The target was a GNAT family N-acetyltransferase from Paenibacillaceae: MLETRIAKIEDEYFTYEVYASTRNAEVSAWGWEENDRNAFLSMQWMMQRNSYLLQFPDAENLIVTYEGLKAGRLMIRRTPQKIQVIDISLLPPFRNRGIGSSLLKKLQNEALMKGQVIELHVTLHSPARNLYERLGFQLQESSDLYWKMAWLPMQVNDSERRSGNE

The starting design was a 66-residue minibinder: MFFIFFDLKFLNPDKSPREQFRKKLKSVISDEEIEELARKFGGLTPEEIIDLLERLFERFIEWYRQ

Co-folded model of the target and the binder:
């Protein structure tokens, strides 16, 4: 059973744990001293948390559960025009089980019904980019640090909207 | 390399990563939070932890852009 629930204050350490787990492979490759790695990760987590609170005060901050276990985090913001996927991340045991795809497909069904776009940002080297492309997300903007991608619901004149949808 | 970090949009490639990071850090993280990090990671002063984080960010960006 794949479900989501609103994050509570007691989930704060879990959400840091999910964040840190998305960094473990990169951090191991850096060759940094343990104290340096932990200081950097703690700072990055604080920056992300505080930035999201400032930029998206109306966002839904959700815990993803799978078969009754806390599996990951989903943070989304809805407006009449769009769904913004601010963060979607899973602990390692829950990756590569179709959970991320299932979460995104549910959002795509909602967005299709409402005529909304779905937007997200992804780092250049994230394996999640391949998933987004397979689900029909398209590159909107790029830099040397990240890609902005969007999914457009199928409607008449989608190609015109896609070129002007930034 | 696998993090979605909306705030990386603040980086201008024509400018120093350390200076841009310091400005961003100060805009998002309070003085009290800096002091907390300084205590947690070896009893550094606020200036020492900020300098450490700036150097680590610079190394991260160099690695990330390879």
């Amino acid at each position: 059973m794949l479900e989501t629930r609103i994050a509570k204050i007691e989930d704060e350490y879990f959400t840091y744990e999910v964040y840190a787990s998305t960094r473990n492979a990169e951090v191991s490759a850096w060759g940094w001293e343990e104290n340096d790695r932990n200081a950097f990760l703690s700072m990055q987590w604080m920056m992300q948390r505080n930035s999201y609170l400032l930029q998206f005060p109306d966002a839904e901050n959700l815990i993803v559960t799978y078969e009754g276990l806390k599996a990951g985090r989903l943070m989304i913001r809805r407006t009449p025009q769009k769904i913004q996927v601010i963060d979607i991340s899973l602990l390692p045991p829950f990756r590569n089980r179709g959970i991320g795809s299932s979460l995104l497909k549910k959002l795509q069904n909602e967005a299709l019904m409402k005529g909304q776009v779905i937007e997200l940002h992804v780092t250049l080297h994230s394996p999640a980019r391949n998933l987004y492309e397979r689900l029909g997300f398209q590159l909107q903007e790029s830099s040397d640090l990240y890609w902005k991608m969007a999914w457009l619901p199928m409607q008449v004149n989608d190609s015109e909207r896609r070129s002007g949808n930034e | 390399m696998f993090f979605i970090f909306f705030d990386l949009k603040f980086l201008n490639p024509d400018k120093s990563p350390r200076e841009q990071f310091r400005k961003k850090l100060k805009s998002v993280i309070s003085d009290e939070e800096i002091e907390e990090l300084a205590r947690k990671f070896g009893g550094l002063t606020p200036e020492e932890i900020i300098d450490l984080l700036e150097r680590l960010f610079e190394r991260f960006i160099e690695w990330y852009r390879q």

The site lay mostly on the target's helices. It ran from Glu26, past aromatic Trp30, Trp32 and Phe40 and the flexible, nonpolar Met43, Met46 and Met47, to polar Arg49 and Asn50. The binder met it with three helices and their loops, while its N-terminal loop reached toward target His121 and Leu145. Every structure and binding effect here is a model's presumably reasonable guess, and none was measured.

## Round 1

The starting design, as the current lead, received Met1Ala and Phe21Leu. Binder Met1 had grazed target Arg23 and Glu26, while Phe21, in helix 1, had rested on Met43 and Met47. The variant was predicted to bind more weakly. The pose shifted and neither replacement held a steady contact, perhaps because leucine could not reach the methionines as the ring had.

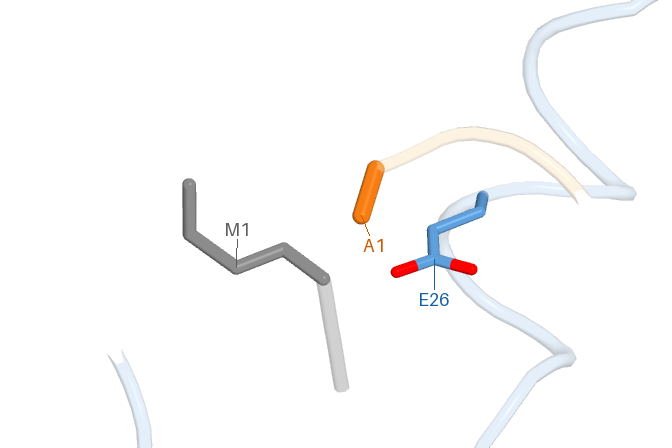
Met1Ala near target Glu26, with the old side chain in gray, the new one in orange and target residues in blue. Throughout, dashed lines are the polar contacts of just the one model drawn; the description keeps to bonds found in a majority of the models.

## Round 2

Phe5Gln and Phe41Asn replaced binder loop residues that had touched target Met47 and target Asn38, Ala39 and Ser42, respectively. Predicted binding was about the same, and the current lead stayed. In a shifted pose, binder Gln5 met His121 and Thr123, Asn41 kept only Ala39, and Phe2 gained Ile88 and Tyr132, possibly offsetting the losses.

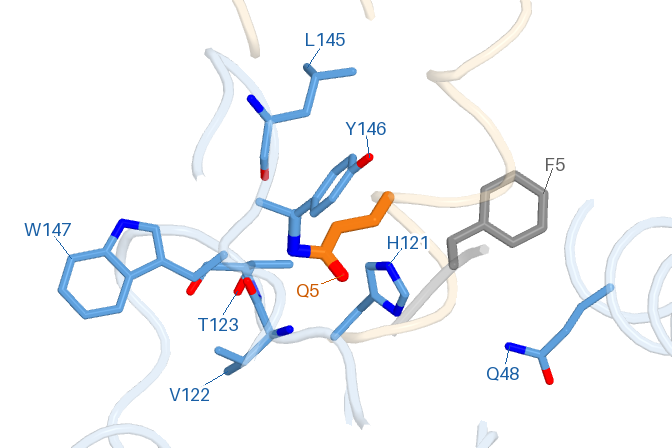
Phe5Gln with target residues including His121 and Thr123.

## Round 3

Ile29Val and Leu37Ala shortened binder side chains that had covered target Met46 and Met47, and Met43 and Met46, respectively. The pair was predicted to destabilize the complex greatly. No reliable pose emerged, plausibly because too little nonpolar surface remained against the methionines.

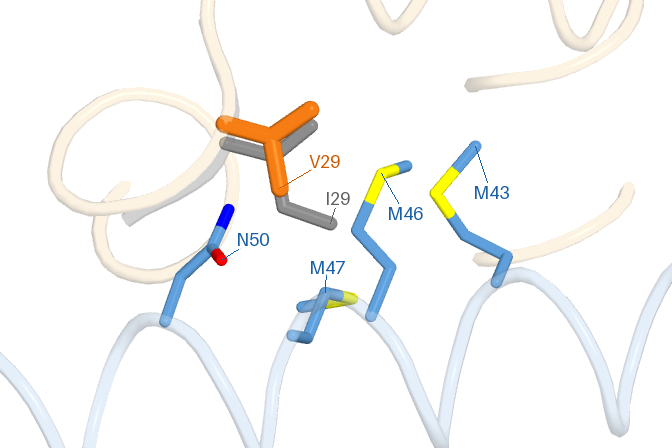
Ile29Val with target Met43, Met46, Met47 and Asn50.

## Round 4

Leu8Pro changed a binder loop residue touching target Leu145, and Leu56Ile a helix 3 residue against target Trp32, Asp36 and Phe40. Together they were predicted to weaken binding sharply. The binder could not be placed confidently. Proline restricts the backbone and isoleucine branches close to it, so either might have spoiled the fit.

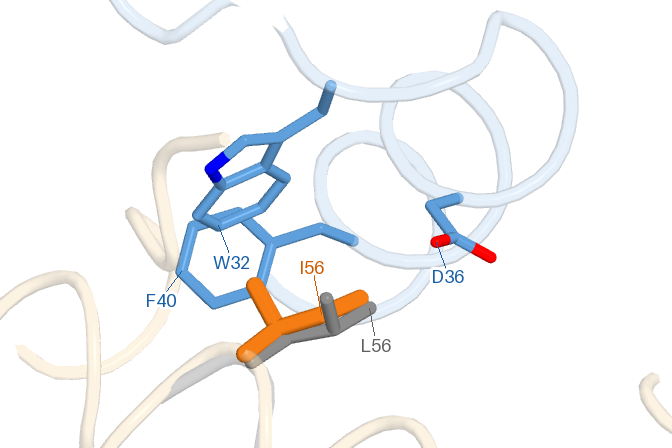
Leu56Ile with target Trp32, Asp36 and Phe40.

## Round 5

Met1Asn came with Glu33Tyr. Besides the faint contacts of Met1, this altered binder Glu33 in helix 2, which had formed a salt bridge with target Arg49 and a hydrogen bond with Asn50. Much weaker binding was predicted, with no dependable pose. Uncharged tyrosine cannot form that salt bridge, a possible cause.

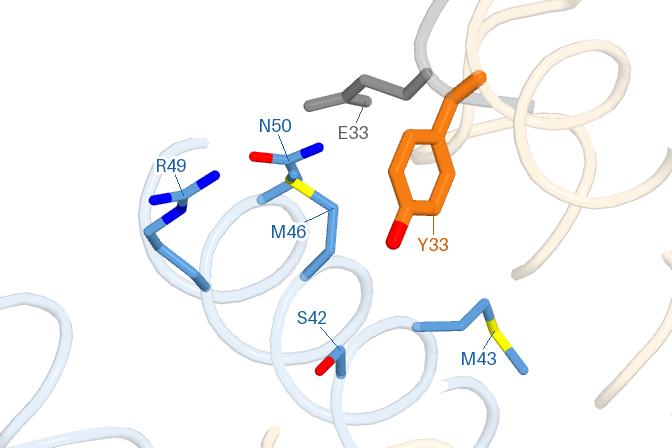
Glu33Tyr with target residues including Arg49 and Asn50.

## Round 6

Phe3Tyr changed a binder residue that had brushed target Arg23 and Thr123, while Glu33Lys replaced the partner of Arg49 and Asn50. This design was predicted to bind far more weakly. Its placement was uncertain, and a positive lysine facing the target's arginine would be expected to repel it.

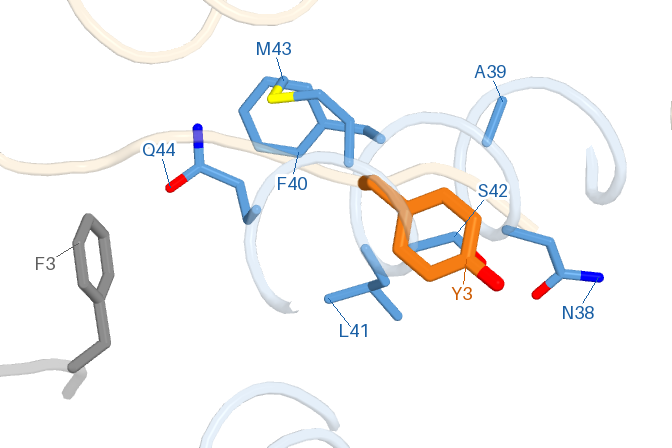
Phe3Tyr with target residues including Phe40, Met43 and Gln44.

## Round 7

Leu56Arg altered the binder's contact with target Trp32, Asp36 and Phe40, and Ile61Val a residue without a steady partner. The mutations were predicted to destabilize the complex severely, and no credible pose resulted. Although arginine could in principle pair with Asp36, its charge may have suited the aromatic surroundings poorly.

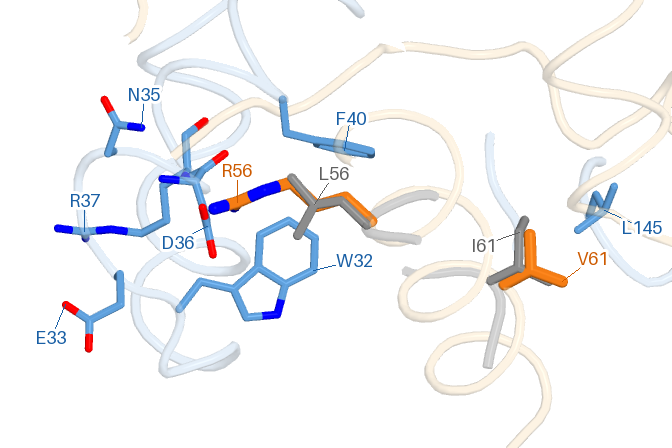
Leu56Arg and Ile61Val with target residues including Trp32, Asp36 and Phe40.

## Round 8

Leu56Val and Phe60Met both fell in binder helix 3. The old residues had shared target Trp32 and Phe40, with Phe60 also reaching Trp30. Binding was predicted to weaken greatly. No pose was trustworthy; a shorter side chain and a lost ring may have left the aromatic patch poorly covered.

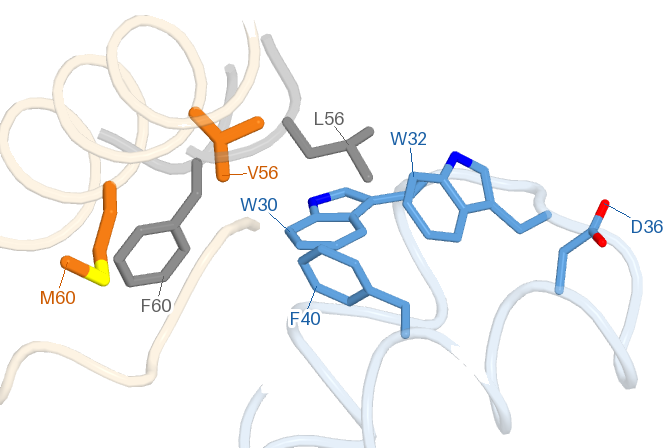
Leu56Val and Phe60Met with target Trp30, Trp32, Asp36 and Phe40.

## Round 9

Lys40Met and Leu52Phe changed binder residues that had only skimmed target Ser42 and Asp36, respectively. The complex was predicted to be about as stable, so neither was kept. Binder Met40 still skimmed Ser42, while Phe52 settled against Asp36 and Ala39. Added contact at this edge apparently offered little.

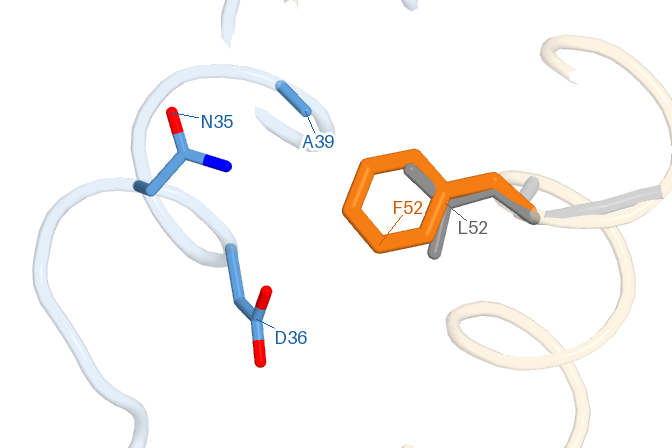
Leu52Phe with target Asn35, Asp36 and Ala39.

## Round 10

Phe2Met came with Glu33Arg. Binder Phe2 had touched target His125 and made a backbone hydrogen bond to Glu26, while Glu33 had held Arg49 and Asn50. The variant was predicted to bind much more weakly and lacked a reliable pose. Like tyrosine and lysine, arginine removed the negative charge at binder position 33, a plausible shared cause.

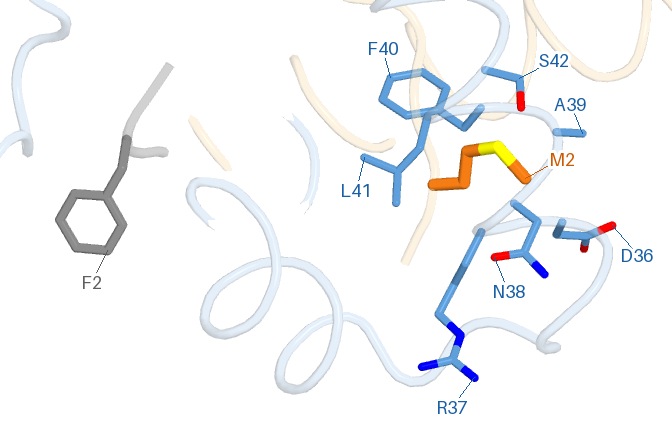
Phe2Met with target residues including Asn38, Ala39 and Phe40.

## Round 11

Leu56Phe enlarged the binder residue against target Trp32, Asp36 and Phe40, and Arg65Tyr replaced one barely reaching Asp144 and Leu145. A large destabilization was predicted, with the binder's position unresolved. Phenylalanine is nonpolar too, so shape may have mattered at position 56, though Arg65Tyr could also have contributed.

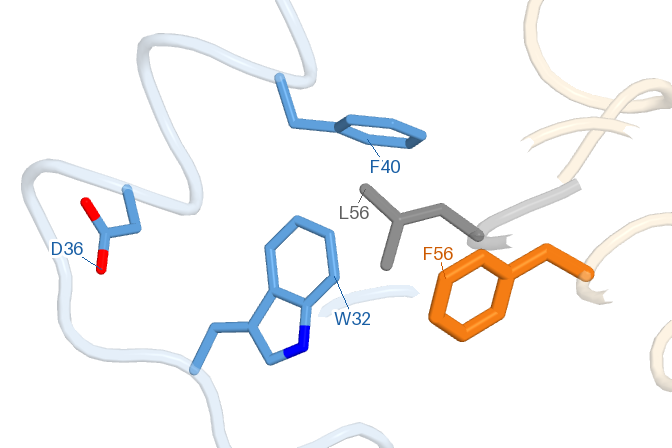
Leu56Phe with target Trp32, Asp36 and Phe40.

## Round 12

Ile4Phe changed a binder loop residue grazing target Arg23 and Gln48, while Leu56Lys again altered the contact with Trp32, Asp36 and Phe40. The pair was predicted to weaken binding. In a shifted pose, binder Phe4 gained backbone hydrogen bonds and extensive packing, including on target Trp30 and Phe40. However, binder Lys56 had no steady partner, Phe21 lost Met43, and Leu25 lost Met43 and Met47. The loop's gains apparently could not replace the helices' packing.

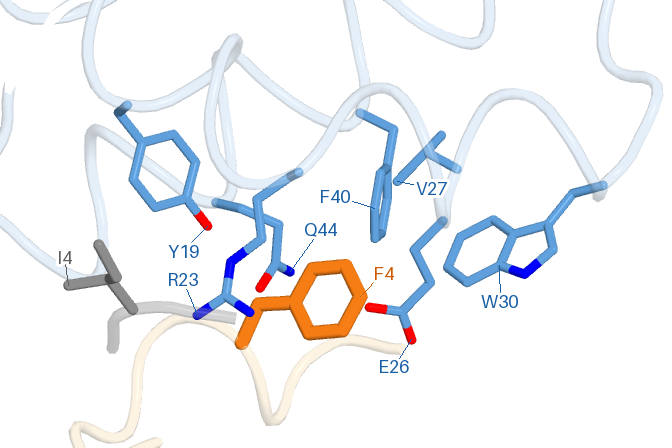
Ile4Phe with target residues including Arg23, Trp30, Phe40 and Gln44.

## Round 13

Phe41Leu and Leu53Lys replaced binder residues that had lain on target Asn38, Ala39 and Ser42, and on Ala39 and Met43, respectively. The design was predicted to bind far more weakly and had no convincing pose. Since position 41 had accepted asparagine in round 2, a charge against nonpolar Met43 seemed the likelier cause.

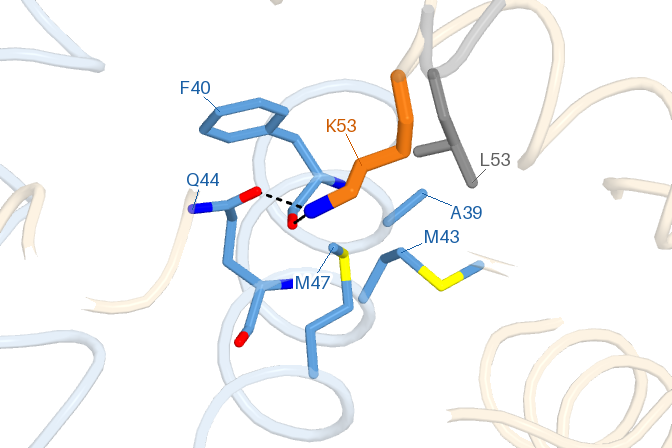
Leu53Lys with target residues including Ala39, Phe40 and Met43.

## Round 14

Phe5Pro removed a binder ring from target Met47, and Phe60Tyr added a hydroxyl to the ring against target Trp30, Trp32 and Phe40. The variant was predicted to bind more tightly and became the current lead. The pose shifted, with binder Pro5 just brushing Tyr52. Binder Tyr60 kept its aromatic partners and gained a hydrogen bond to target Glu26. That bond may have helped, as might a stiffer loop from proline, but the two were not separated.

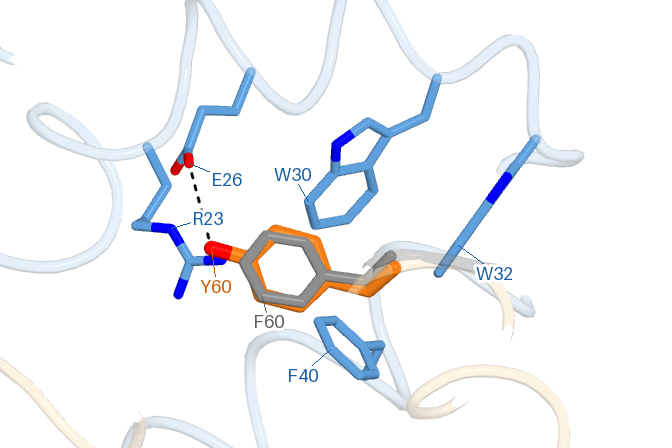
Phe60Tyr with target Arg23, Glu26, Trp30, Trp32 and Phe40.

## Round 15

Leu37Val and Tyr64Phe were made on the current lead. Binder Leu37 had covered target Ser42, Met43 and Met46. Binder Tyr64 had lain on Thr123, His125 and Leu145, with hydrogen bonds to the backbone of Leu124, His125 and Leu145. The mutations were predicted to destabilize the complex. Val37 reached only Met43, and Phe64 kept its packing without the hydrogen bonds; either loss could have mattered.

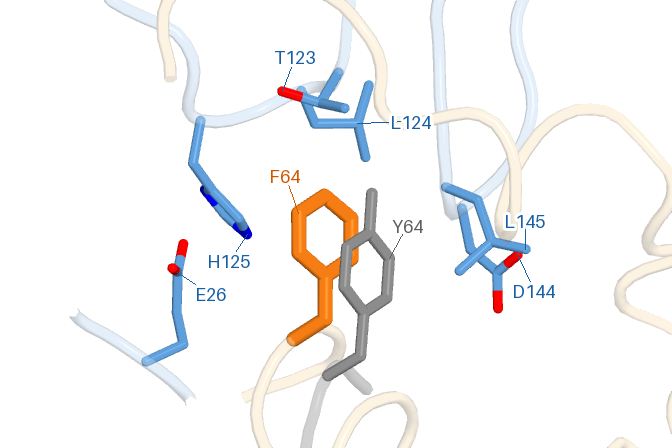
Tyr64Phe with target residues including Thr123, Leu124, His125 and Leu145.

## Round 16

Ile4Phe came with Ile29Leu. Binder Ile4 had now barely met target Ile86 and His121, while Ile29 had rested on Met46 and Met47. The pair was predicted to strengthen binding, and both joined the current lead. Phe4 only grazed target Gln44, and Leu29 kept the same methionines. As the pose shifted, binder Pro5 gained Met47 and Leu53 gained Phe40, while Phe21 and Lys24 lost Met47 and Leu11 lost Leu145. These trades did not clearly explain the result.

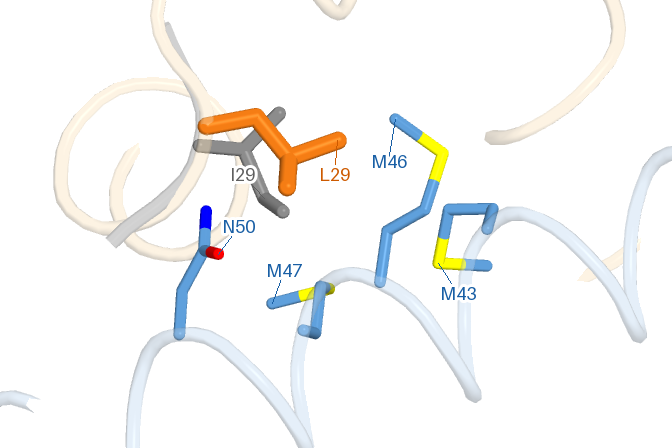
Ile29Leu with target Met43, Met46, Met47 and Asn50.

## Round 17

Phe4Leu altered the binder's faint contact with target Gln44, and Leu37Tyr its packing on Ser42, Met43 and Met46. The design was predicted to bind much more weakly. Leu4 made a backbone hydrogen bond to target Gln48, and Tyr37 retained both methionines. But the pose moved, binder Glu33 lost Met46 and its Arg49 salt bridge, and Phe21 lost Met43. The bulky tyrosine may have displaced helix 2.

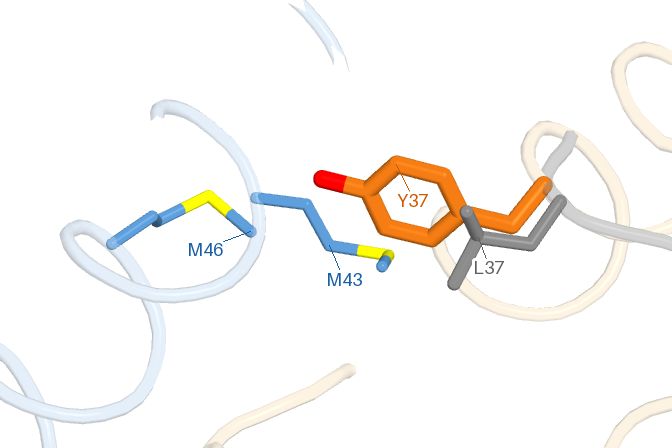
Leu37Tyr with target Met43 and Met46.

## Round 18

Leu37Ile reshaped the binder side chain on target Ser42, Met43 and Met46, while Phe57Leu removed a ring from target Phe40. The pair was predicted to destabilize the complex greatly, leaving no reliable pose. Smaller, larger and now equal-sized replacements all suggested a preference for leucine's shape at position 37, although the lost ring could also have been responsible.

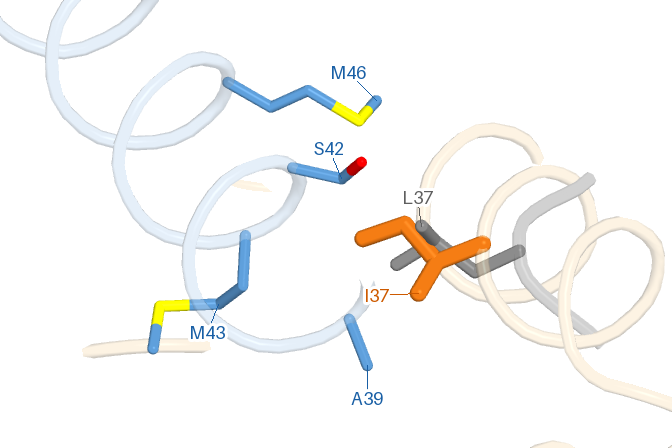
Leu37Ile with target Ala39, Ser42, Met43 and Met46.

## Round 19

Met1Asn came with Phe41Trp. Binder Met1 had lightly touched the target around Ile86 and His121. Binder Phe41 had covered Asn35, Asn38, Ala39 and Ser42, with a backbone hydrogen bond to Asn35. Weaker binding was predicted. Asn1 had no steady partner, and Trp41 kept the hydrogen bond but no longer packed on Asn35. The pose shifted, separating binder Pro5 from Met47 and Leu53 from Phe40, possibly to accommodate the larger ring.

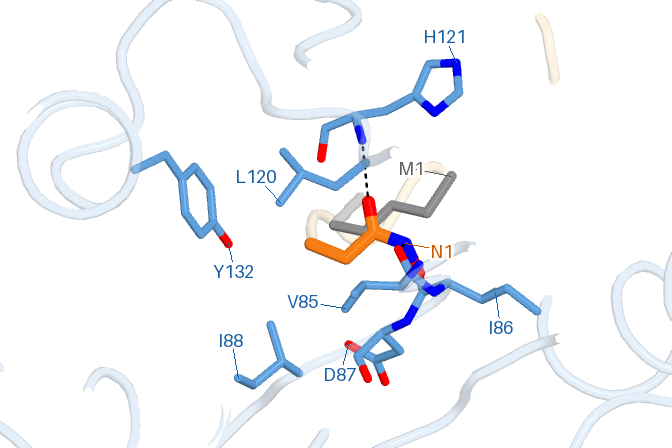
Met1Asn with target residues including Ile86, Ile88 and His121.

## What the predictions favor

The best design came from round 16 and carried Ile4Phe, Phe5Pro, Ile29Leu and Phe60Tyr: MFFFPFDLKFLNPDKSPREQFRKKLKSVLSDEEIEELARKFGGLTPEEIIDLLERLFERYIEWYRQ

It was predicted to bind far more tightly than the start, with a confidently modelled interface.

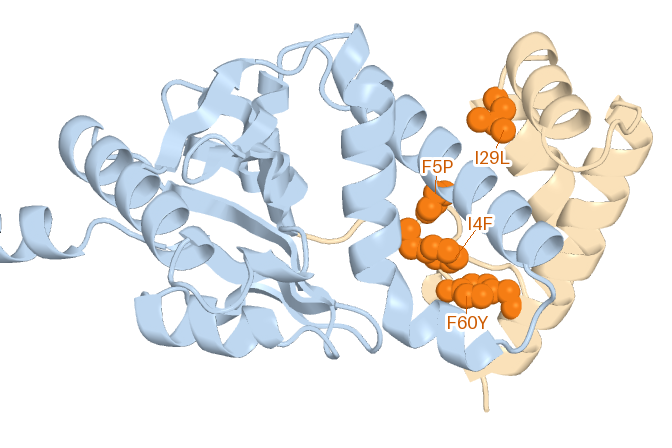
The final complex, with the target in pale blue, the binder in pale orange and the changed side chains as orange spheres.

The predictions favor nonpolar cover for target Met43, Met46 and Met47, supplied mainly by binder Phe21, Leu25, Val28, Leu29, Leu37 and Leu53, with help from Pro5 and Phe6. Against target Trp30, Trp32 and Phe40, they favor binder Leu56 and the rings of Phe57, Tyr60 and Trp63. At the polar ends, they favor an acidic side chain at binder position 33 for target Arg49 and Asn50, and a tyrosine at 60 that can hydrogen-bond to target Glu26.

Because mutations always came in pairs, single-residue preferences remain inferences. The predictions argue against removing the negative charge at binder position 33, putting positive charges at 53 or 56, and replacing leucine at 37 or 56, even with another nonpolar residue. They leave more freedom at binder positions 5, 40 and 52, provided the helices stay seated on the target's methionines and aromatic rings.